The starting design was a 76-residue helical minibinder, and the prediction found no reliable way to seat it on its target, a PilZ domain-containing protein from Planococcaceae. All structures and outcomes here came from a computer model's assessment of the interface, with no experimental check.

Target sequence: MFYKRLESFRYTFGTPPEITMKIKNASGDIIIYSLLLDISPKGAKVFTEKEIEMVDEFVRLKFILNHEIIIADAKIAWKNQYEEGWLYGVDFERNPIKEMLISNEIRELKEIEMH

Starting binder: MTRKELVKEAKRIYEKYGPEFLKNGKKLNDEEFKEILELGEKLKKAGYPLSNKYDEEARAYPILELAQWLKEEEEQ

The predicted pose of the binder on its target:
């Protein structure tokens, strides 16, 4: 009898919501708005019209998936220029409670879309 | 309650419980949870999206994180 693992899953938005990102640049903490393209309990992909200039790779995101406001500390993992803007992949700081909250919100979004 | 008054209350609650609970998982007693959950109800009435589908520890977590965010926005 083998152990079945819960698969992590990623949710891709049909209409990406605008989200808030707080970053640190040379002038201090600033707010940037981006589009949330996809999300999983472990990370996200976002789009910005302008390249983000920051003094480190850390970002704090604020977003809503379904019923819950989520505030996630993250690290920029990669970036790519895309069309007239930039794609960023971010990895969330490990937090089991937040991972559960995100997972539940994604499940609810998928259930709503099945109807 | 005005939005300024709500943010002031959120800051007070965050400063009282937030740093140790969010960072170190400090156990809270019933009165401490009650105070945090009452803030959560006020935030929900003001339009913030907060759920009560989870146990008390999980519910307190997003309330205190939102309180931290509101405090940081005020101080910016």
């Amino acid at each position: 009898m083998f152990y079945k693992r819960l698969e992590s899953f990623r949710y891709t938005f049909g209409t990406p919501p605008e989200i808030t990102m707080k970053i640190k640049n040379a002038s201090g903490d600033i707010i940037i708005y981006s589009l949330l393209l996809d999300i999983s309990p472990k990370g996200a992909k976002v789009f910005t019209e302008k390249e983000i200039e920051m003094v480190d790779e850390f970002v704090r995101l604020k977003f809503i998936l379904n019923h819950e406001i989520i505030i996630a500390d993250a690290k920029i993992a990669w970036k790519n220029q895309y069309e007239e803007g930039w794609l960023y992949g971010v990895d969330f700081e490990r937090n089991p409670i937040k991972e559960m909250l995100i997972s539940n919100e994604i499940r609810e979004l998928k259930e709503i879309e099945m109807h | 309650m005005t939005r300024k008054e709500l943010v002031k209350e959120a800051k007070r609650i965050y400063e009282k419980y937030g740093p140790e609970f969010l960072k170190n998982g400090k156990k809270l007693n019933d009165e401490e949870f009650k105070e945090i959950l009452e803030l959560g109800e006020k935030l929900k009435k003001a339009g913030y999206p907060l759920s009560n589908k989870y146990d008390e520890e999980a519910r307190a977590y997003p309330i205190l994180e939102l309180a931290q965010w509101l405090k940081e926005e005020e101080e910016q």

Each step edited the baseline, meaning the best binder up to that point. In step 1, K53→L in a binder loop gave a predicted loss. A flexible, positively charged side chain became a hydrophobic one, but neither version had a dependable pose, so the loss could not be traced to a contact.

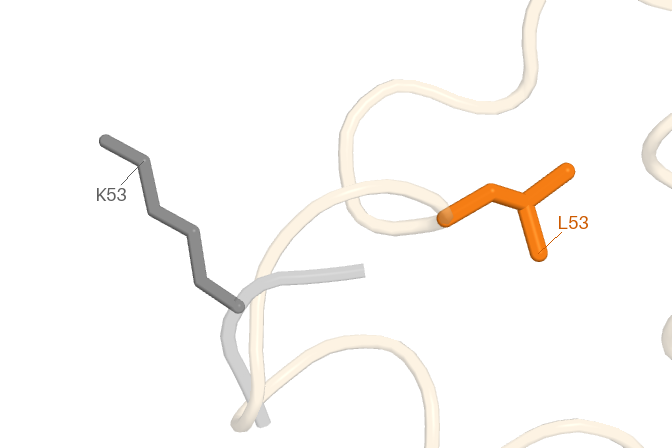
K53→L, with the old binder laid onto the new pose and no target residue near enough to draw; close-ups show old side chains in gray, new ones in orange and target residues in blue. Here and below, any dashes link polar atoms that lie close in one sampled model; the text goes by what most predictions agree on, which may be fewer bonds.

Step 2 combined Y54→E in the loop with E57→F and E73→D in the binder's third helix, and computed binding went down. The edits roughly exchanged the places of a ring and an acid and shortened another acid. The binder's placement stayed uncertain.

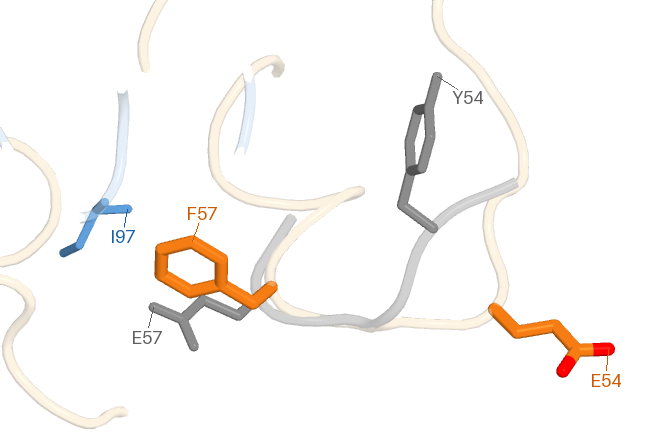
Y54→E and E57→F with target I97, the old binder laid onto the new pose.

Step 3, E65→Y in helix 3, was disfavored by the calculation. Tyrosine added aromatic bulk and removed a negative charge, though without a settled pose it was unclear which mattered.

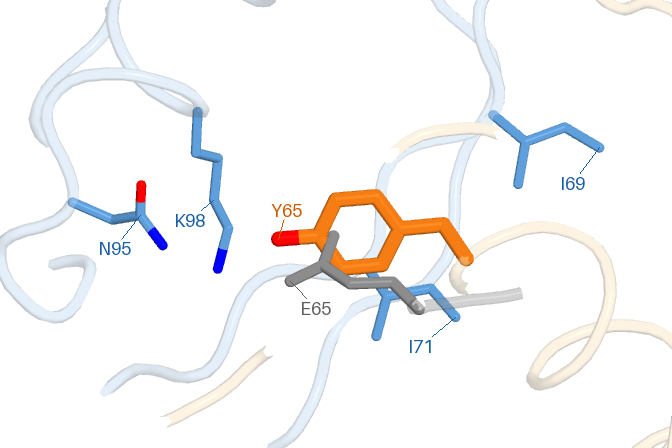
E65→Y with target I69, I71, N95 and K98.

The loop edit L50→F, step 4, was predicted to be damaging. Both residues are hydrophobic, so size or shape may have mattered, but no reliable contacts supported that inference.

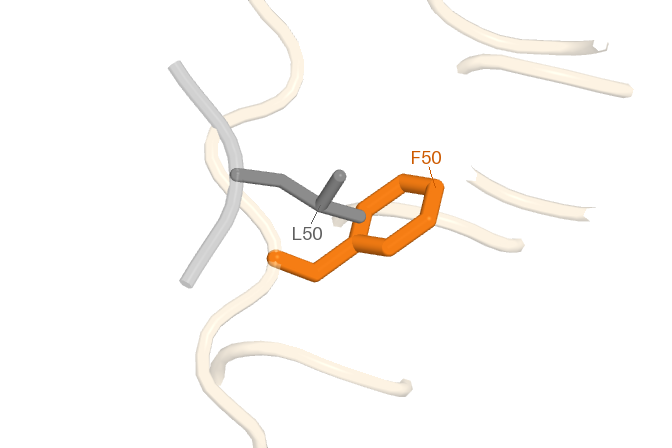
L50→F, the old binder laid onto the new pose, with no target residue in drawing range.

Step 5 made K53→R, Y61→F and E72→Q, and the result was expected to be a weaker binder. These mild edits kept the loop's positive charge while removing a hydroxyl and a negative charge from helix 3. No definite binding mode emerged.

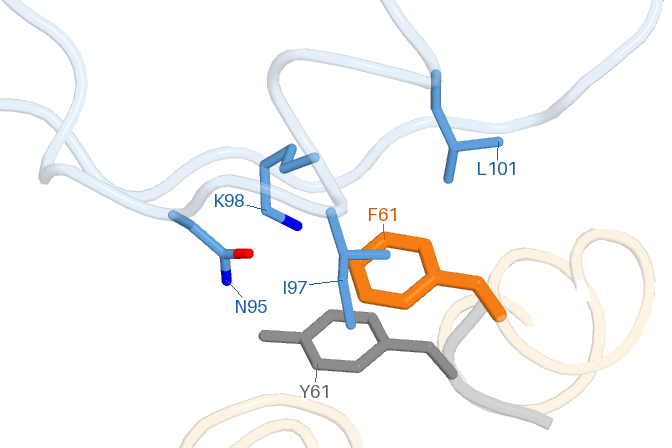
Y61→F with target N95, I97, K98 and L101.

In step 6, E65→D, E72→L and E73→I together brought a predicted loss. Helix 3 had one acid shortened and two replaced by aliphatic side chains, and the added hydrophobic surface did not settle it on the target.

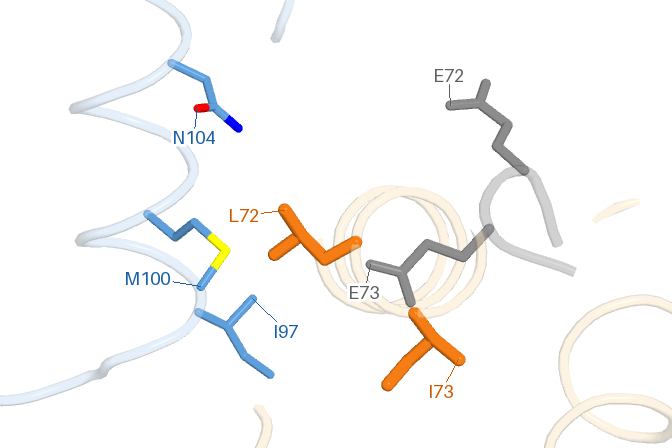
E72→L and E73→I with target I97, M100 and N104, the old binder laid onto the new pose.

With P49→A, E65→W and L66→R in step 7, computed binding fell. The loop gave up a rigid proline, while helix 3 took on a large ring beside a new positive charge. The pose remained too doubtful to interpret.

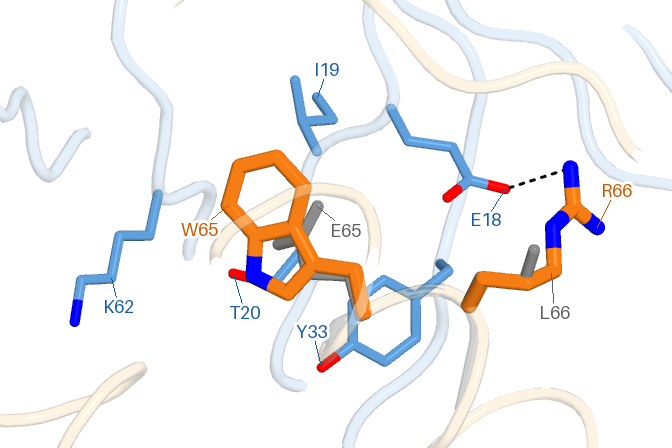
E65→W and L66→R with target E18, I19, T20, Y33 and K62, the old binder laid onto the new pose.

Step 8 introduced L50→N, K53→Y and E73→Q, a set the calculation disfavored. A hydrophobic loop residue became polar and two charged residues became neutral, again with no trustworthy contacts to explain the result.

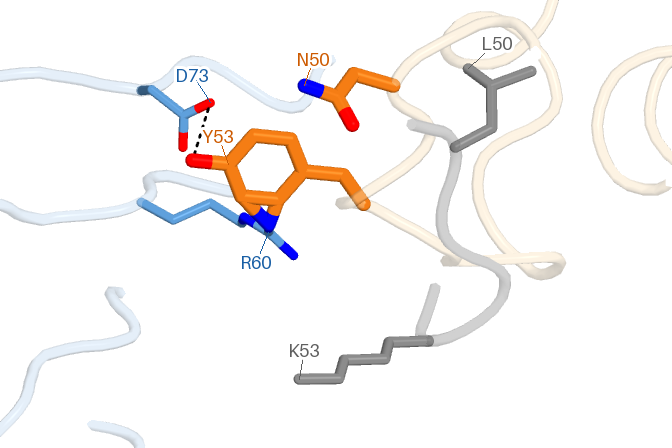
K53→Y and L50→N with target R60 and D73, the old binder laid onto the new pose.

P49→D, Y61→M and L66→K, step 9, were predicted to be damaging as a group. They put charges at two nonpolar positions and exchanged a ring for a flexible chain. The binder still had no clear site.

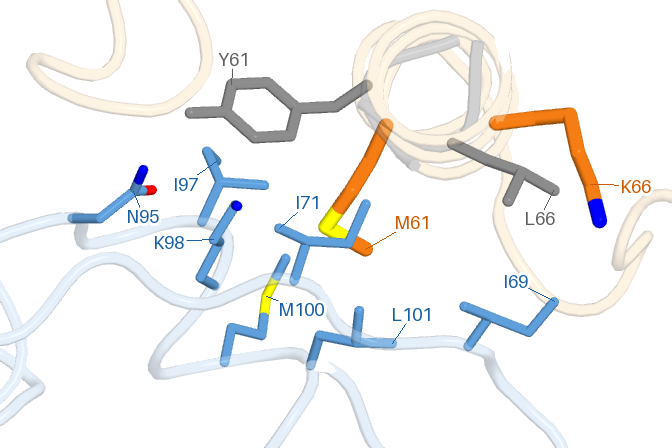
Y61→M and L66→K with target I69, I71, N95, I97, K98, M100 and L101.

Step 10 was Y54→P alone, a predicted loss. Proline removes the aromatic side chain and restricts the backbone, and either could have hurt the loop. The uncertain pose left the question open.

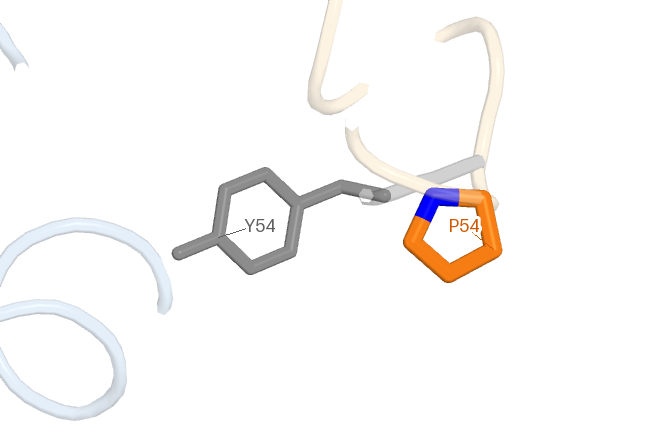
Y54→P, the old binder laid onto the new pose, with no target residue close enough to show.

Step 11 joined P49→T and L50→Y to Q76→F at the binder's C-terminus, and computed binding dropped. New rings and a presumably more flexible loop did not produce a convincing complex.

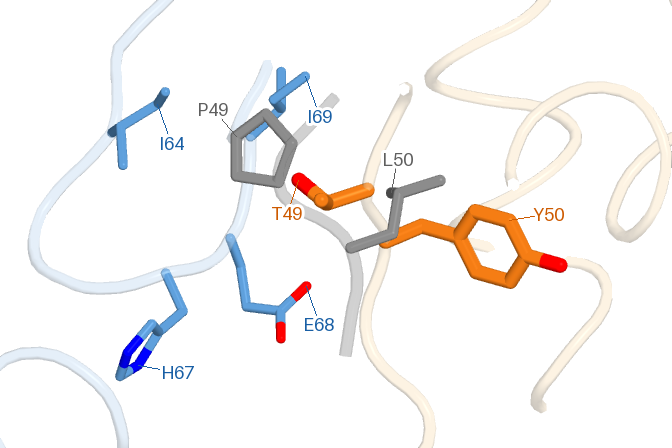
P49→T and L50→Y with target I64, H67, E68 and I69.

In step 12, L50→K was expected to make a weaker binder. Leucine had now fared better than both an aromatic and a charged single replacement, which suggested a preference for a medium aliphatic side chain, although no dependable pose showed why.

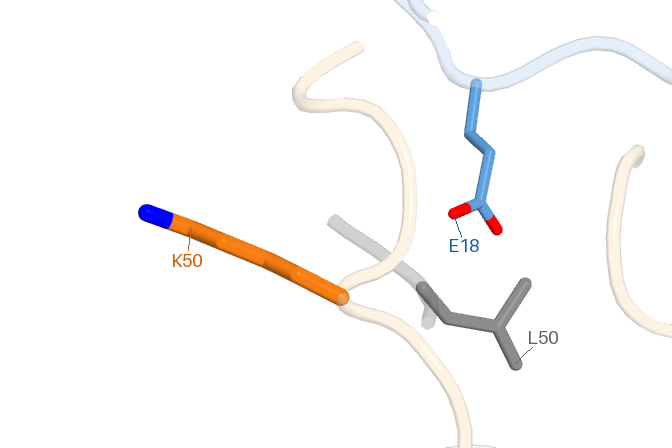
L50→K with target E18, the old binder laid onto the new pose.

Step 13 placed L66→M, Q68→S and E73→M in helix 3 and was disfavored by the calculation. Flexible methionines and a small serine left the placement unresolved, and the starting sequence remained the baseline.

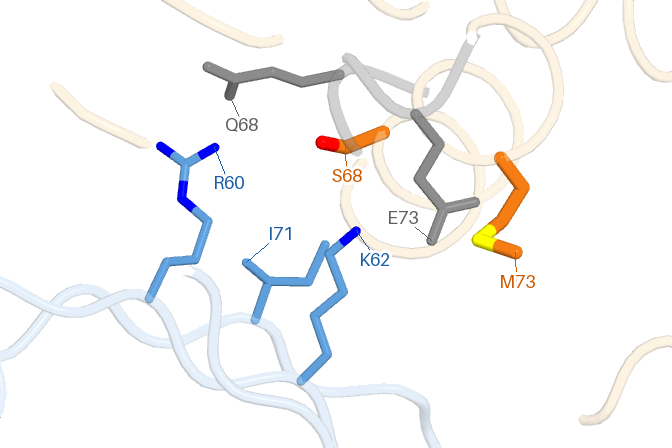
E73→M and Q68→S with target R60, K62 and I71.

Step 14, A60→V in helix 3, gave a predicted gain. The binder now had a pose from which contacts could be read, with its loop beside target E68 and I69 and helix 3 against target I71, I97 and K98. The valine itself made no consistent contact with the target. Its branched side chain may have improved packing within the binder and so positioned the binding face, but that was only an inference. A60→V was carried forward.

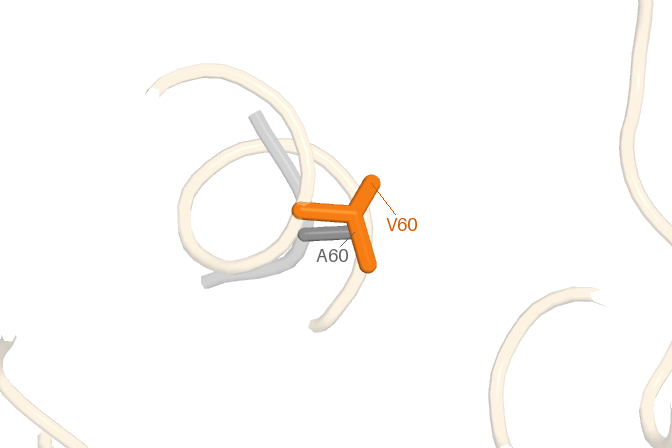
A60→V, with no target residue near enough to draw.

In step 15, E57→Y lowered computed binding relative to the new baseline. The binder's glutamate had rested against target I97, and the tyrosine did the same. A ring would seem a reasonable partner for isoleucine, yet it reached no new target residue, and the contacts did not explain the loss.

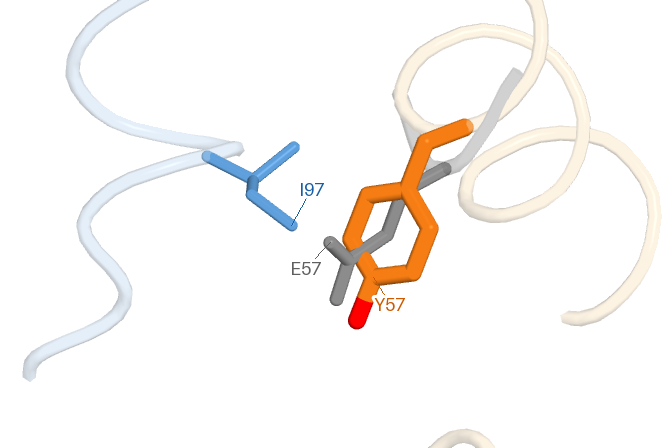
E57→Y with target I97.

Step 16, R12→E in helix 1, was predicted to be tolerated, leaving computed binding about the same. Neither side chain engaged the target consistently, which may be why a full charge reversal mattered so little. Elsewhere, binder L66 lost its packing against target I71. The edit was not kept.

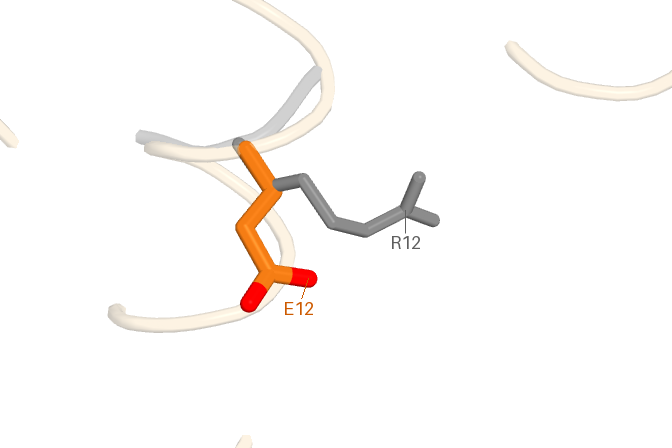
R12→E, with no target residue in drawing range.

Step 17 combined E15→K, E57→Y and K71→M and was predicted to be advantageous. Binder position 57 lay against target I97 before and after, while position 15 in helix 1 and position 71 in helix 3 had no lasting target contact in either form. Since E57→Y alone had been a predicted loss on the same baseline, the difference lay with one or both of the other edits, perhaps acting together with the tyrosine. Altered charge balance or internal packing could have been responsible, but the contacts offered no answer. All three edits entered the baseline.

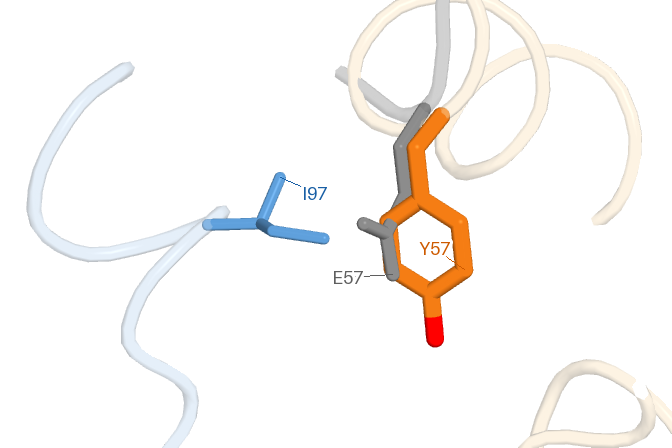
E57→Y in the combined variant, with target I97.

Step 18 made S51→N, Y61→F and E65→D, and computed binding went down. Binder position 51 kept its backbone hydrogen bond to target E68. Binder Y61 had hydrogen-bonded to target N95 and packed against N95 and I97, whereas phenylalanine, lacking the hydroxyl, retained only I97. The shorter acid at binder position 65 still touched target I71 and formed a salt bridge with K98, and it no longer sat close to the like charge of target D73.

In the loop, binder Y48 gained contact with target I69, but binder P49 lost its packing against target E68, as did binder L50 against target I69. The missing N95 bond and the rearranged loop contacts plausibly outweighed any relief from repulsion, though no single edit could be blamed. The set was dropped.

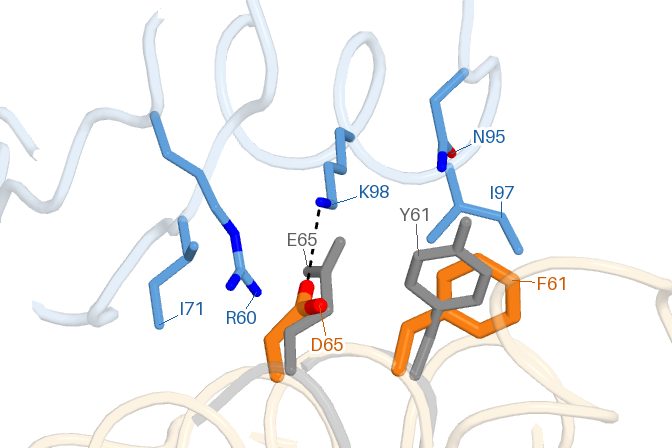
E65→D and Y61→F with target R60, I71, N95, I97 and K98.

Step 19, P62→N in helix 3, produced a large predicted gain. The proline had only grazed target E68 and L101. Asparagine formed hydrogen bonds to target E68 and K98 and to the backbone of target I69. Its amide can both donate and accept hydrogen bonds, which probably suited a spot bordered by an acid, an amine and exposed backbone, where proline's ring had nothing polar to offer.

The binder's loop responded as well. S51 added a hydrogen bond to target E68, K53 formed a salt bridge with target E105, and Y54 came to rest against target E68, while P49 gave up its packing against target I69. This spread of changes suggested that the whole binding face had seated more closely. The edit was kept.

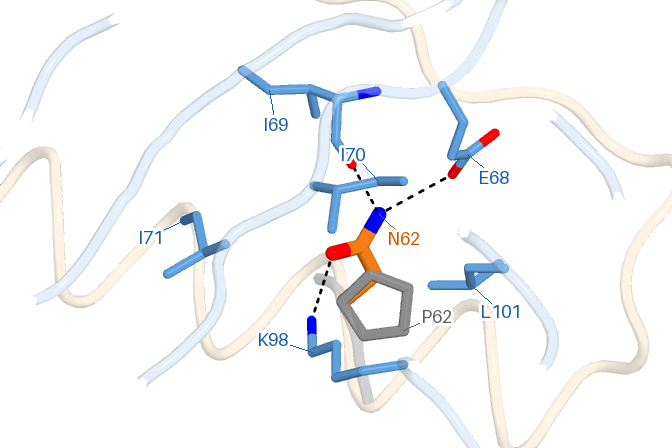
P62→N with target E68, I69, I70, I71, K98 and L101.

That design was the best overall, carrying E15→K, E57→Y, A60→V, P62→N and K71→M. It had a confidently predicted interface and was expected to be a far stronger binder than the start.

Final binder: MTRKELVKEAKRIYKKYGPEFLKNGKKLNDEEFKEILELGEKLKKAGYPLSNKYDEYARVYNILELAQWLMEEEEQ

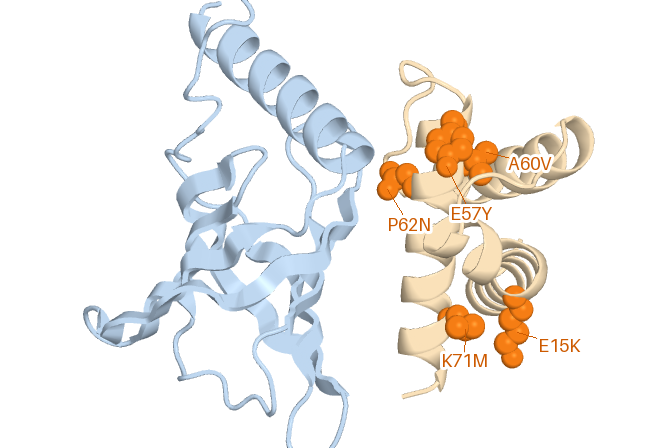
The final complex, with the target in pale blue, the binder in pale orange and side chains that differ from the start as orange spheres.

For this target, the predictions favored a compact amide at binder position 62, linking the target's E68 and I69 loop to K98 on its helix. Hydrophobic packing surrounded that polar center. Binder P49 lay against target I64 and E68 and shared a backbone hydrogen bond with I69, binder L50 covered target I69, and binder L66 covered target I69 and I71. Among the binder's aromatics, Y54 met target M100, L101 and N104 and hydrogen-bonded to E105, Y57 and Y61 met target I97, and Y61 also bonded to target N95. Binder W69 spread across target T20, K22, R60, L61, K62 and I71, although no edit tested its importance.

Complementary polar groups completed the modelled interface: binder S51 bonded to target E68, basic K53 paired with target E105 and E108, acidic E65 with target K98, and acidic E72 with target K22 and R60. Binder Q76 reached the backbone of target D29. Residues outside the contact surface counted too, most clearly valine at binder position 60.

The predictions argued against proline at binder position 62, and against E57→Y without its companion edits. They also disfavored L50→F, L50→K, K53→L, Y54→P and E65→Y individually, though all were tried before the binder had a reliable pose, and removing the Y61 hydroxyl was disfavored only in combinations. On balance they favored keeping the binder's aliphatic, aromatic and charged contacts intact around a hydrogen-bonding asparagine at position 62.